# Antibody variants against phosphoribosylglycinamide formyltransferase

The target is phosphoribosylglycinamide formyltransferase from the Terrabacteria group.

Target sequence: MTPEETAVLDRLRAVCLALPEVEERESHGEPTWFIRGKRTLAMFSSHHHGKRLGFWCPAPEGVQELRMEQDPDVFYRPPYVGVHGWLGVNLDAGPDWEDVEEIVRDAYLKVAPKTLAARLA

Starting antibody Fv, numbered sequentially along each chain: VH: QVQLQQSGPRLVRPSQTLSLTCAISGDSVTRTGVAWSWIRQSPSRGLEWLGRTRYSKEWKNEYAVSVKSRITVNPDTSRNQFTLQLNSVTPEDTALYYCARQSIWSVSGRFAYWGQGTLVTVSS VL: QSALTQPASVSGSPGQSITISCTGTSSDVVSPDLVTWYQQHPDKAPKVLLYYVDFRASGVSSRFSGSKSGNTASLTISGLQAEDQADYHCSSPLRGNRYVFGGGTKLTVL

Predicted starting complex, target first:
């Protein structure tokens, strides 16, 4: 990984691990974050094999479409999971990390057990 | 840190063009991830989003359906500002006009930074 | 009116809790998760209070909280204080890169 990719990964890792009961492990060759080791919160996407630098995450119903309308150069439908409403986020565009935190929180609220989601309140 | 300063005339005659300017300090009108919006407020309609300009590889504009035939929002990169032009005004366009910076990386599209407001009266 | 419906007014006494609703009335309103709440004192611009259900903007008291149910987002103010007397607005994105505000709610503190 380049220094730039490593910096993005470290920043995203901090965002994900700040959430309750989130754990990191490798999945499909990429750092991936899970809630209670079971539910996927986010998967890092590197430039490796032509992927965009950023991450894939679940999104609330309707949000994939809205975000792609807002900025199709930043937001895209990822392969495989995109048909299930997952969102791809291109971080090469130089993100506002407060907005990345909001995206990751949305993913958490989408997939977390209700008892864990309530702890964010 | 980010500050928006509005200017423009406060009285406009019916059928003329309402023009307002919003000067930006502490940020750039070309900043990606944000949009530069105009919002107005009246007793009868409350807050009403009118439209915006934003830069993402190129300049893009979006306008509310209610005004899209009459509105133009333009950036001015040399002066770091953006403008509202609303053509063919009527007394129903009398309102308090705000400019605002809108976060567009947030899907909510929230407006966190507002200008001071300009009350524009449309009257003969 | 707007694709977002708010009560025109609510009132409460100091120390009480009050709740203001914001309900989507059009298919173009995607989700109450996306509602932003603003507080507006007289002669001032609106100020962000909450977004993404219950994320508080910087400097906003923990007395302000949010929730959702069905197609309705709700703002709750606990421990009501005289300074909370203001107008409260909700906003939401619409499909097609458009945005809408609710009609606003005037909160009176008795």
């Amino acid at each position: 990984m380049t220094p730039e990719e490593t910096a993005v990964l470290d920043r995203l890792r901090a965002v994900c691990l700040a959430l309750p009961e989130v754990e990191e492990r490798e999945s499909h060759g990429e750092p991936t974050w899970f809630i209670r080791g079971k539910r996927t919160l986010a998967m890092f996407s590197s430039h490796h094999h032509g992927k965009r630098l950023g991450f894939w995450c679940p999104a609330p119903e309707g949000v994939q479409e809205l975000r792609m309308e807002q900025d199709p150069d930043v937001f895209y439908r990822p392969p495989y999971v995109g048909v299930h409403g997952w969102l791809g986020v291109n971080l090469d565009a130089g993100p506002d990390w407060e907005d990345v935190e909001e995206i990751v929180r949305d993913a958490y609220l989408k997939v977390a057990p209700k008892t864990l989601a309530a702890r964010l309140a | 840190q980010v500050q928006l300063q509005q200017s423009g005339p406060r009285l406009v005659r019916p059928s003329q063009t309402l023009s307002l300017t919003c000067a930006i300090s502490g940020d750039s009108v070309t900043r990606t991830g944000v949009a530069w919006s105009w919002i107005r407020q009246s007793p009868s309609r409350g807050l009403e989003w009118l439209g915006r300009t934003r830069y993402s590889k190129e300049w893009k504009n979006e306008y509310a359906v209610s005004v899209k035939s009459r509105i133009t929002v333009n950036p001015d990169t040399s002066r770091n500002q953006f403008t509202l032009q609303l053509n063919s005004v009527t007394p129903e366009d009398t309102a308090l006009y705000y400019c605002a910076r809108q976060s567009i990386w947030s899907v909510s599209g929230r407006f966190a930074y507002w200008g001071q407001g300009t009350l524009v009266t449309v009257s003969s | 009116q707007s694709a977002l419906t708010q009560p025109a007014s609510v009132s409460g006494s100091p120390g009480q809790s009050i709740t203001i609703s914001c309900t989507g009335t059009s298919s173009d309103v995607v989700s109450p998760d996306l509602v932003t709440w603003y507080q507006q004192h007289p002669d001032k611009a609106p100020k962000v209070l909450l977004y993404y259900v219950d994320f508080r903007a910087s400097g906003v008291s923990s007395r302000f909280s949010g929730s959702k149910s069905g197609n309705t987002a709700s703002l709750t103010i606990s421990g009501l204080q005289a300074e909370d007397q203001a107008d409260y607005h909700c906003s939401s994105p619409l499909r097609g890169n458009r945005y809408v505000f609710g009609g606003g709610t005037k909160l009176t503190v008795l």

All structures and binding effects described here come from computation, not experiment.

## VL Val30→Ile + VL Arg95→Leu

In the starting design, VL Val30 rests against target Gly62 and Leu66, while VL Arg95 only grazes target Glu65, Leu66 and Glu69. The variant is predicted to bind worse and is dropped. It has no reliable pose, so contacts cannot show which swap is responsible.

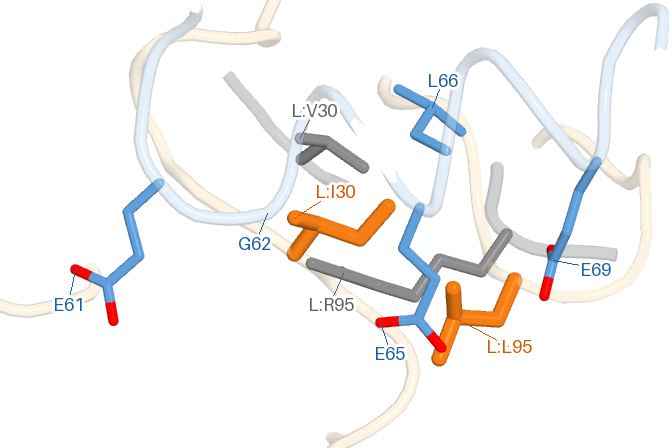
VL Val30→Ile + VL Arg95→Leu near target Glu61, Gly62, Glu65, Leu66 and Glu69, with old side chains gray, new ones orange and target residues blue. These views use one predicted model apiece and draw its polar contacts as dashes; the discussion ignores those that don't recur across predictions.

## VL Asn97→Pro

VL Asn97, in CDR-L3, hydrogen-bonds to the backbone of target Glu69 and lies against Glu69 and Gln70. The swap is predicted to be deleterious, so asparagine stays. The new contacts are uncertain, but proline cannot donate that hydrogen bond and may also distort the loop.

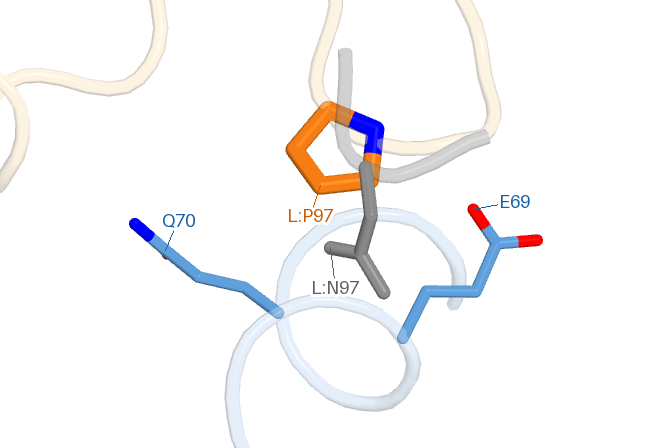
VL Asn97→Pro beside target Glu69 and Gln70.

## VL Val30→Met + VL Arg95→Asn

These swaps again replace the valine on target Gly62 and Leu66 and the loosely engaged arginine. By the model, this variant is far less likely to bind than the starting design, and it is discarded. Its placement is unresolved. Both replacements tried for VL Val30 are larger, so crowding is possible, but neither is separated from the loss of VL Arg95.

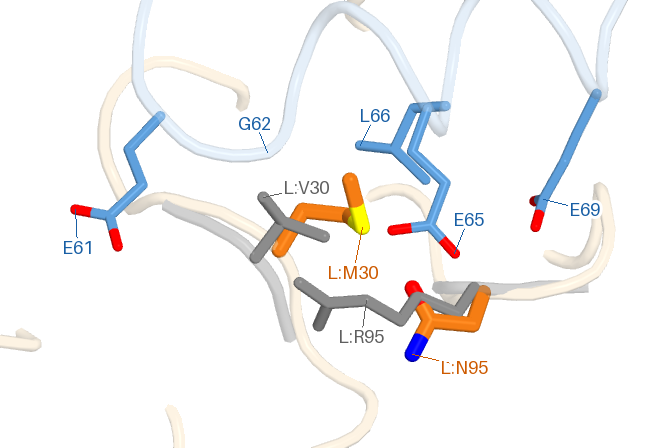
VL Val30→Met + VL Arg95→Asn with target Glu61, Gly62, Glu65, Leu66 and Glu69.

## VH Ser106→Met + VL Leu34→Phe

VH Ser106, in CDR-H3, hydrogen-bonds to target Glu102, and VL Leu34, in CDR-L1, touches target Val63. The pair is predicted to be strongly deleterious and is not kept. No dependable pose emerges. Methionine may suit the acidic surroundings poorly, or phenylalanine may crowd target Val63.

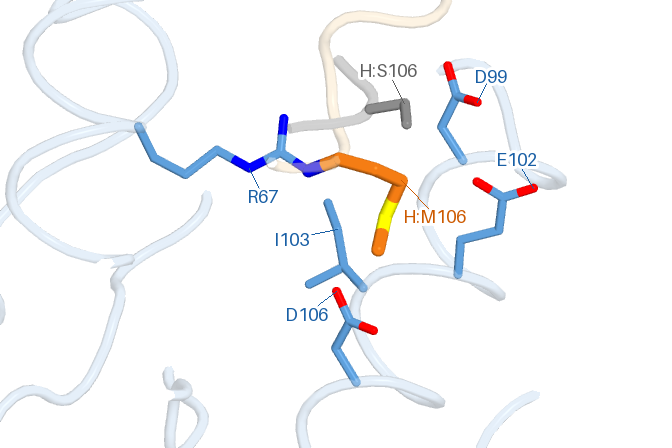
VH Ser106→Met with target Arg67, Asp99, Glu102, Ile103 and Asp106.

## VL Phe55→Arg

VL Phe55, in CDR-L2, lies against target Arg105. The swap is predicted to be neutral, and the starting design remains the best design so far. The new arginine keeps that contact but brings like charges together, while VL Arg95 gains a salt bridge to target Glu69. These effects may cancel.

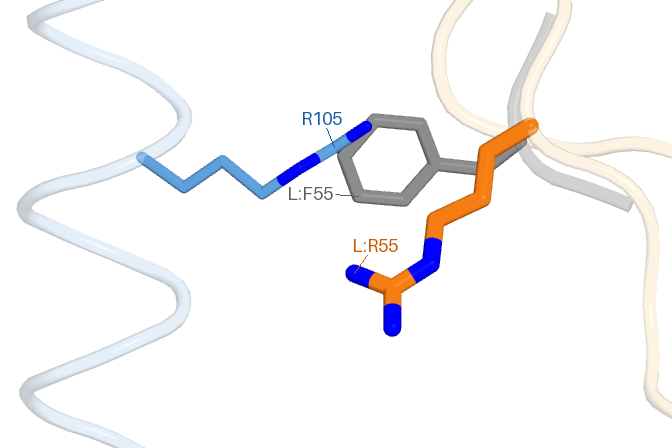
VL Phe55→Arg beside target Arg105.

## VH Arg54→Tyr

VH Arg54, in CDR-H2, donates a hydrogen bond to the backbone of target Gln70. The variant is predicted to bind about as well as the starting design and is not adopted. Tyrosine makes no lasting target contact, which suggests that the original bond contributes little in this background.

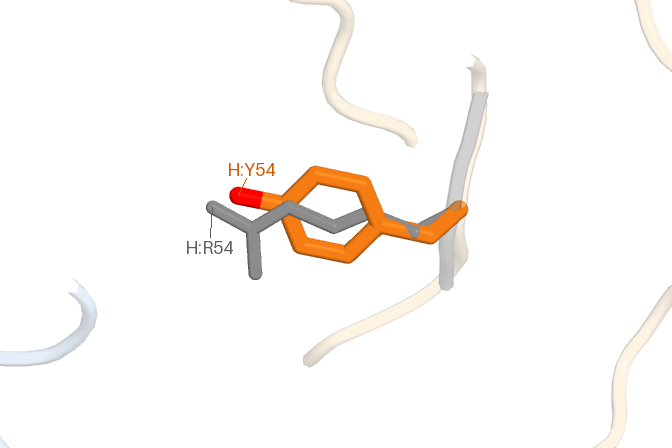
VH Arg54→Tyr, with no target residue near enough to be drawn.

## VH Trp105→Phe + VL Asn97→Arg

VH Trp105, in CDR-H3, nestles against target Val74, Pro95 and Asp99, and its backbone hydrogen-bonds to target Arg67. VL Asn97 contacts target Glu69 and Gln70. With both swaps, the antibody is predicted to bind much worse, so neither is retained. The model cannot place it confidently. A smaller ring may fill the tryptophan's site poorly, though losing the asparagine could also matter.

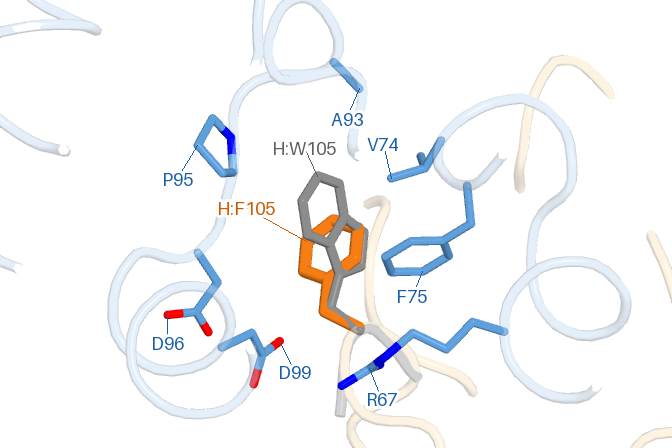
VH Trp105→Phe among target Arg67, Val74, Phe75, Ala93, Pro95, Asp96 and Asp99.

## VH Ser106→Arg

Here the serine that hydrogen-bonds to target Glu102 changes alone. The variant is predicted to bind better and becomes the best design so far. Arginine lies along Glu102 and forms a salt bridge with it, a charge match that probably helps. VH Arg54 also gains a salt bridge to target Asp71, and VH Ile104 meets target Gln70 through packing and a backbone hydrogen bond, while VH Val107 leaves target Arg67.

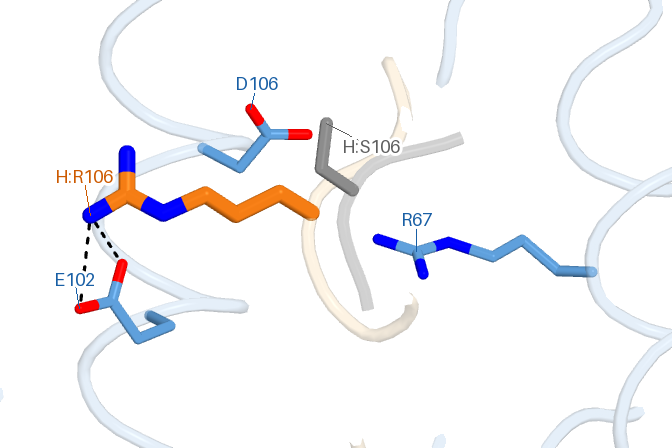
VH Ser106→Arg with target Arg67, Glu102 and Asp106.

## VH Ser56→Asn + VH Gly109→Tyr

VH Ser56, in CDR-H2, hydrogen-bonds to target Asp71, while VH Gly109, in CDR-H3, has no stable target contact. Together the swaps are predicted to be beneficial, and both are carried forward.

Asparagine bonds to both target Asp71 and Asp73, and tyrosine brushes target Leu66, Arg67 and Gln70. VH Lys57 picks up a salt bridge to target Asp73, although VH Val107 loses target Val63 and VL Asn97 loses its bond to target Glu69. The wider polar network may explain the gain, but neither swap is tested alone.

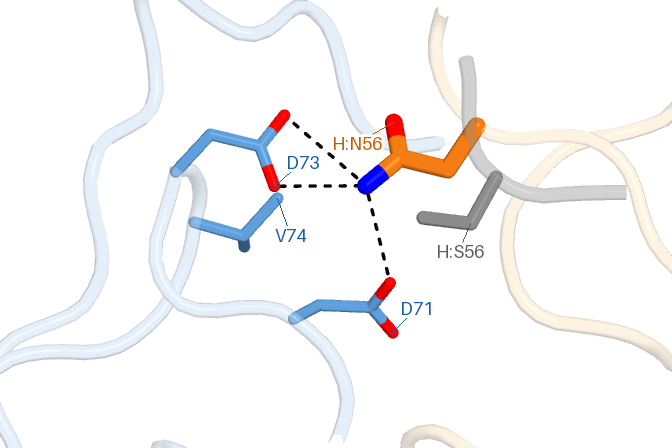
VH Ser56→Asn with target Asp71, Asp73 and Val74.

## VH Trp105→Gln + VL Leu94→Gln

VH Trp105 now sits against target Asp71, Val74, Phe75 and Pro95, hydrogen-bonding to Asp71 and, through its backbone, to Arg67. VL Leu94 only skims target Leu66. The model rates this variant much less likely to bind, and it is set aside.

VH Gln105 keeps the backbone bond but otherwise rests only on target Asp99, while VL Gln94 stays marginal. VH Asn56 loses both hydrogen bonds, and VH Arg31 its salt bridge to target Asp99. Losing the large ring from a partly hydrophobic site is the likeliest cause, though it is not isolated.

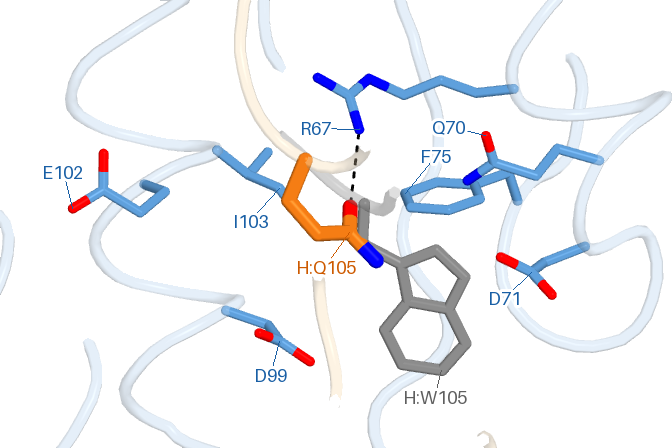
VH Trp105→Gln among target Arg67, Gln70, Asp71, Phe75, Asp99, Glu102 and Ile103.

## VH Gly33→Tyr

VH Gly33, in CDR-H1, makes only glancing contact with target Asp99. This swap is predicted to be deleterious, and glycine stays. Tyrosine reaches target Asp71 and Val74, while VH Val107 and VL Asn97 recover contacts with target Arg67 and Glu69, respectively. However, salt bridges vanish from VH Arg31 to target Glu98 and Asp99, and from VH Arg54 to target Asp71. The added bulk seems to disrupt charge pairs worth more than the new packing.

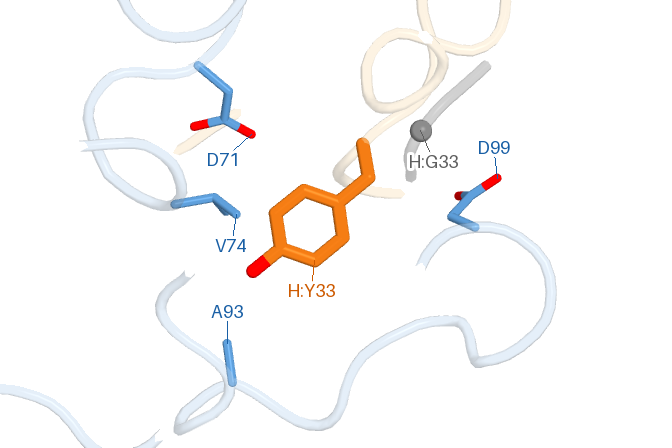
VH Gly33→Tyr with target Asp71, Val74, Ala93 and Asp99.

## VH Arg31→Lys + VH Arg106→Ser

VH Arg31, in CDR-H1, forms salt bridges with target Glu98 and Asp99. VH Arg106 now touches target Glu102 without a salt bridge, and its backbone bonds to target Arg67. The variant is predicted to bind far better, making it the best design so far.

Lysine keeps both salt bridges, and the restored serine keeps the backbone bond. New hydrogen bonds join VH Thr32 to target Asp99 and VH Tyr109 to target Arg67, though VL Asp33 nears the like-charged target Glu61. Smaller side chains may let the loops settle more closely, but the credit cannot be divided.

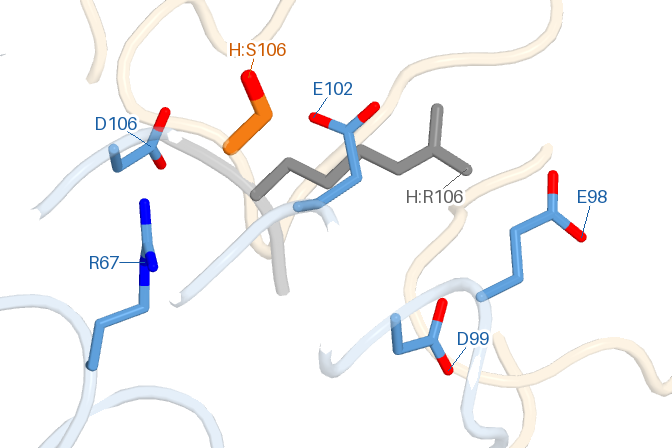
VH Arg106→Ser with target Arg67, Glu98, Asp99, Glu102 and Asp106.

## VH Tyr109→Leu + VL Phe55→Tyr

VH Tyr109 hydrogen-bonds to target Arg67, and VL Phe55 lies against target Arg105, Leu109 and Leu120. By the model, the variant is less likely to bind, so it is dropped.

Leucine only grazes target Arg67 and Gln70. VL Tyr55 adds hydrogen bonds to target Arg105 and the Ala121 backbone, and some contacts appear elsewhere. Yet VH Asn56 loses both its bonds, and VH Lys31 its bridge to target Asp99. The VH losses plausibly outweigh the gains, though either swap could cause them.

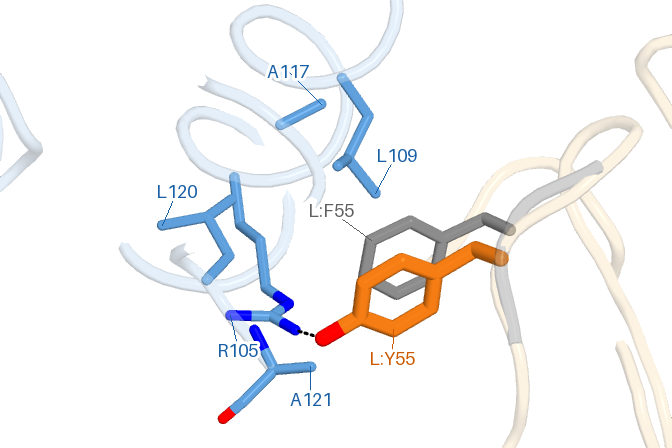
VL Phe55→Tyr with target Arg105, Leu109, Ala117, Leu120 and Ala121.

## VH Arg110→Glu + VL Arg95→Gly

Both arginines form salt bridges, VH Arg110 with target Glu102 and VL Arg95 with target Glu65. The combination is predicted to be neutral and is not carried forward. Glutamate finds no steady partner, and glycine scarcely reaches target Glu69. The contacts do not explain this tolerance, but the two bridges appear dispensable here.

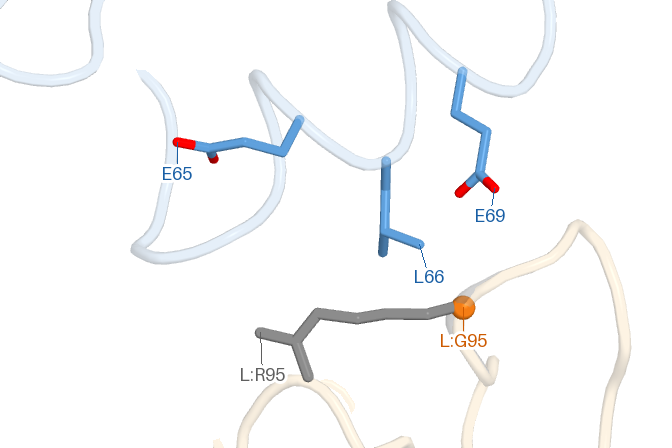
VL Arg95→Gly with target Glu65, Leu66 and Glu69.

## VH Ser103→Arg

VH Ser103, in CDR-H3, has no persistent target contact at this stage. With arginine, the antibody is predicted to bind better, and the swap is kept. The longer side chain lies against target Glu98 and Glu102 and forms salt bridges with Glu98 and Asp99. VH Lys31 gives up its own bridge to target Asp99, but an extra positive charge in this acidic cluster probably more than compensates.

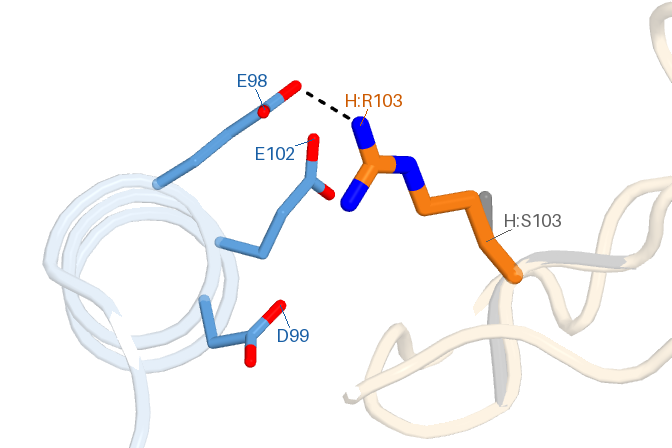
VH Ser103→Arg with target Glu98, Asp99 and Glu102.

## VH Ser106→Phe

VH Ser106 contacts target Arg67 through a backbone hydrogen bond. The swap is predicted to be strongly deleterious, so serine stays. Phenylalanine keeps that bond and presses on target Glu102. VH Arg103 shifts a salt bridge from target Glu98 to Glu102, and VH Lys31 loses one to target Asp96. A nonpolar ring probably disturbs this charged network. Size alone is an unlikely explanation, given the earlier predicted gain with arginine.

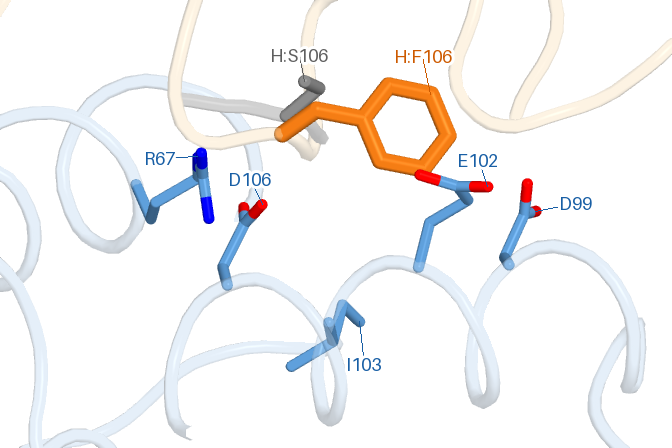
VH Ser106→Phe with target Arg67, Asp99, Glu102, Ile103 and Asp106.

## The resulting design

The best design overall carries VH Arg31→Lys + VH Ser56→Asn + VH Ser103→Arg + VH Gly109→Tyr, with VL unchanged. It is predicted to bind far better than the starting design, and its interface is modelled with confidence.

Final sequence: VH: QVQLQQSGPRLVRPSQTLSLTCAISGDSVTKTGVAWSWIRQSPSRGLEWLGRTRYNKEWKNEYAVSVKSRITVNPDTSRNQFTLQLNSVTPEDTALYYCARQRIWSVSYRFAYWGQGTLVTVSS VL: QSALTQPASVSGSPGQSITISCTGTSSDVVSPDLVTWYQQHPDKAPKVLLYYVDFRASGVSSRFSGSKSGNTASLTISGLQAEDQADYHCSSPLRGNRYVFGGGTKLTVL

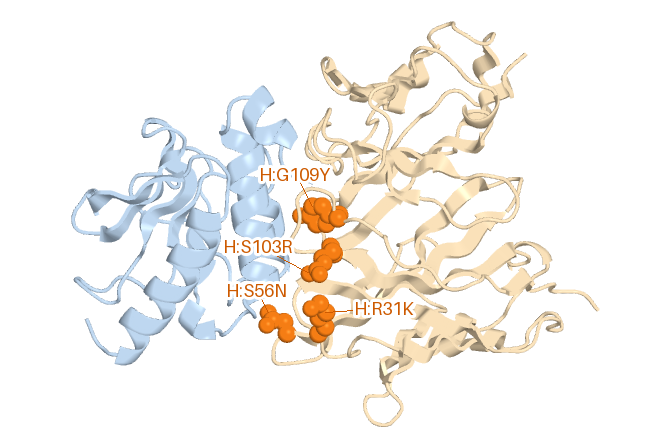
The whole final complex, with the target pale blue, the binder pale orange and side chains that differ from the start as orange spheres.

## What this target wants from a binder

The predictions favor positive side chains facing target Asp96, Glu98 and Asp99, supplied by VH Lys31 and VH Arg103. Only the latter has support from a single swap. They also favor hydrogen-bond donors and positive charges around target Asp71 and Asp73, notably VH Asn56 and VH Lys57.

Paired swaps point, less firmly, to a large aromatic at VH 105 against target Val74, Phe75 and Pro95, a tyrosine at VH 109 that bonds to target Arg67, and a compact valine at VL 30. VH 106 is best kept polar, with serine in the best design, and VL 97 fares better as asparagine than as proline.

The predictions argue against hydrophobic bulk at VH 106, a large ring at VH 33, and extra packing that costs the VH loops their polar contacts. VH 54, VH 110, VL 55 and VL 95 each tolerate a change in at least one variant, so a modelled contact is not necessarily an important one.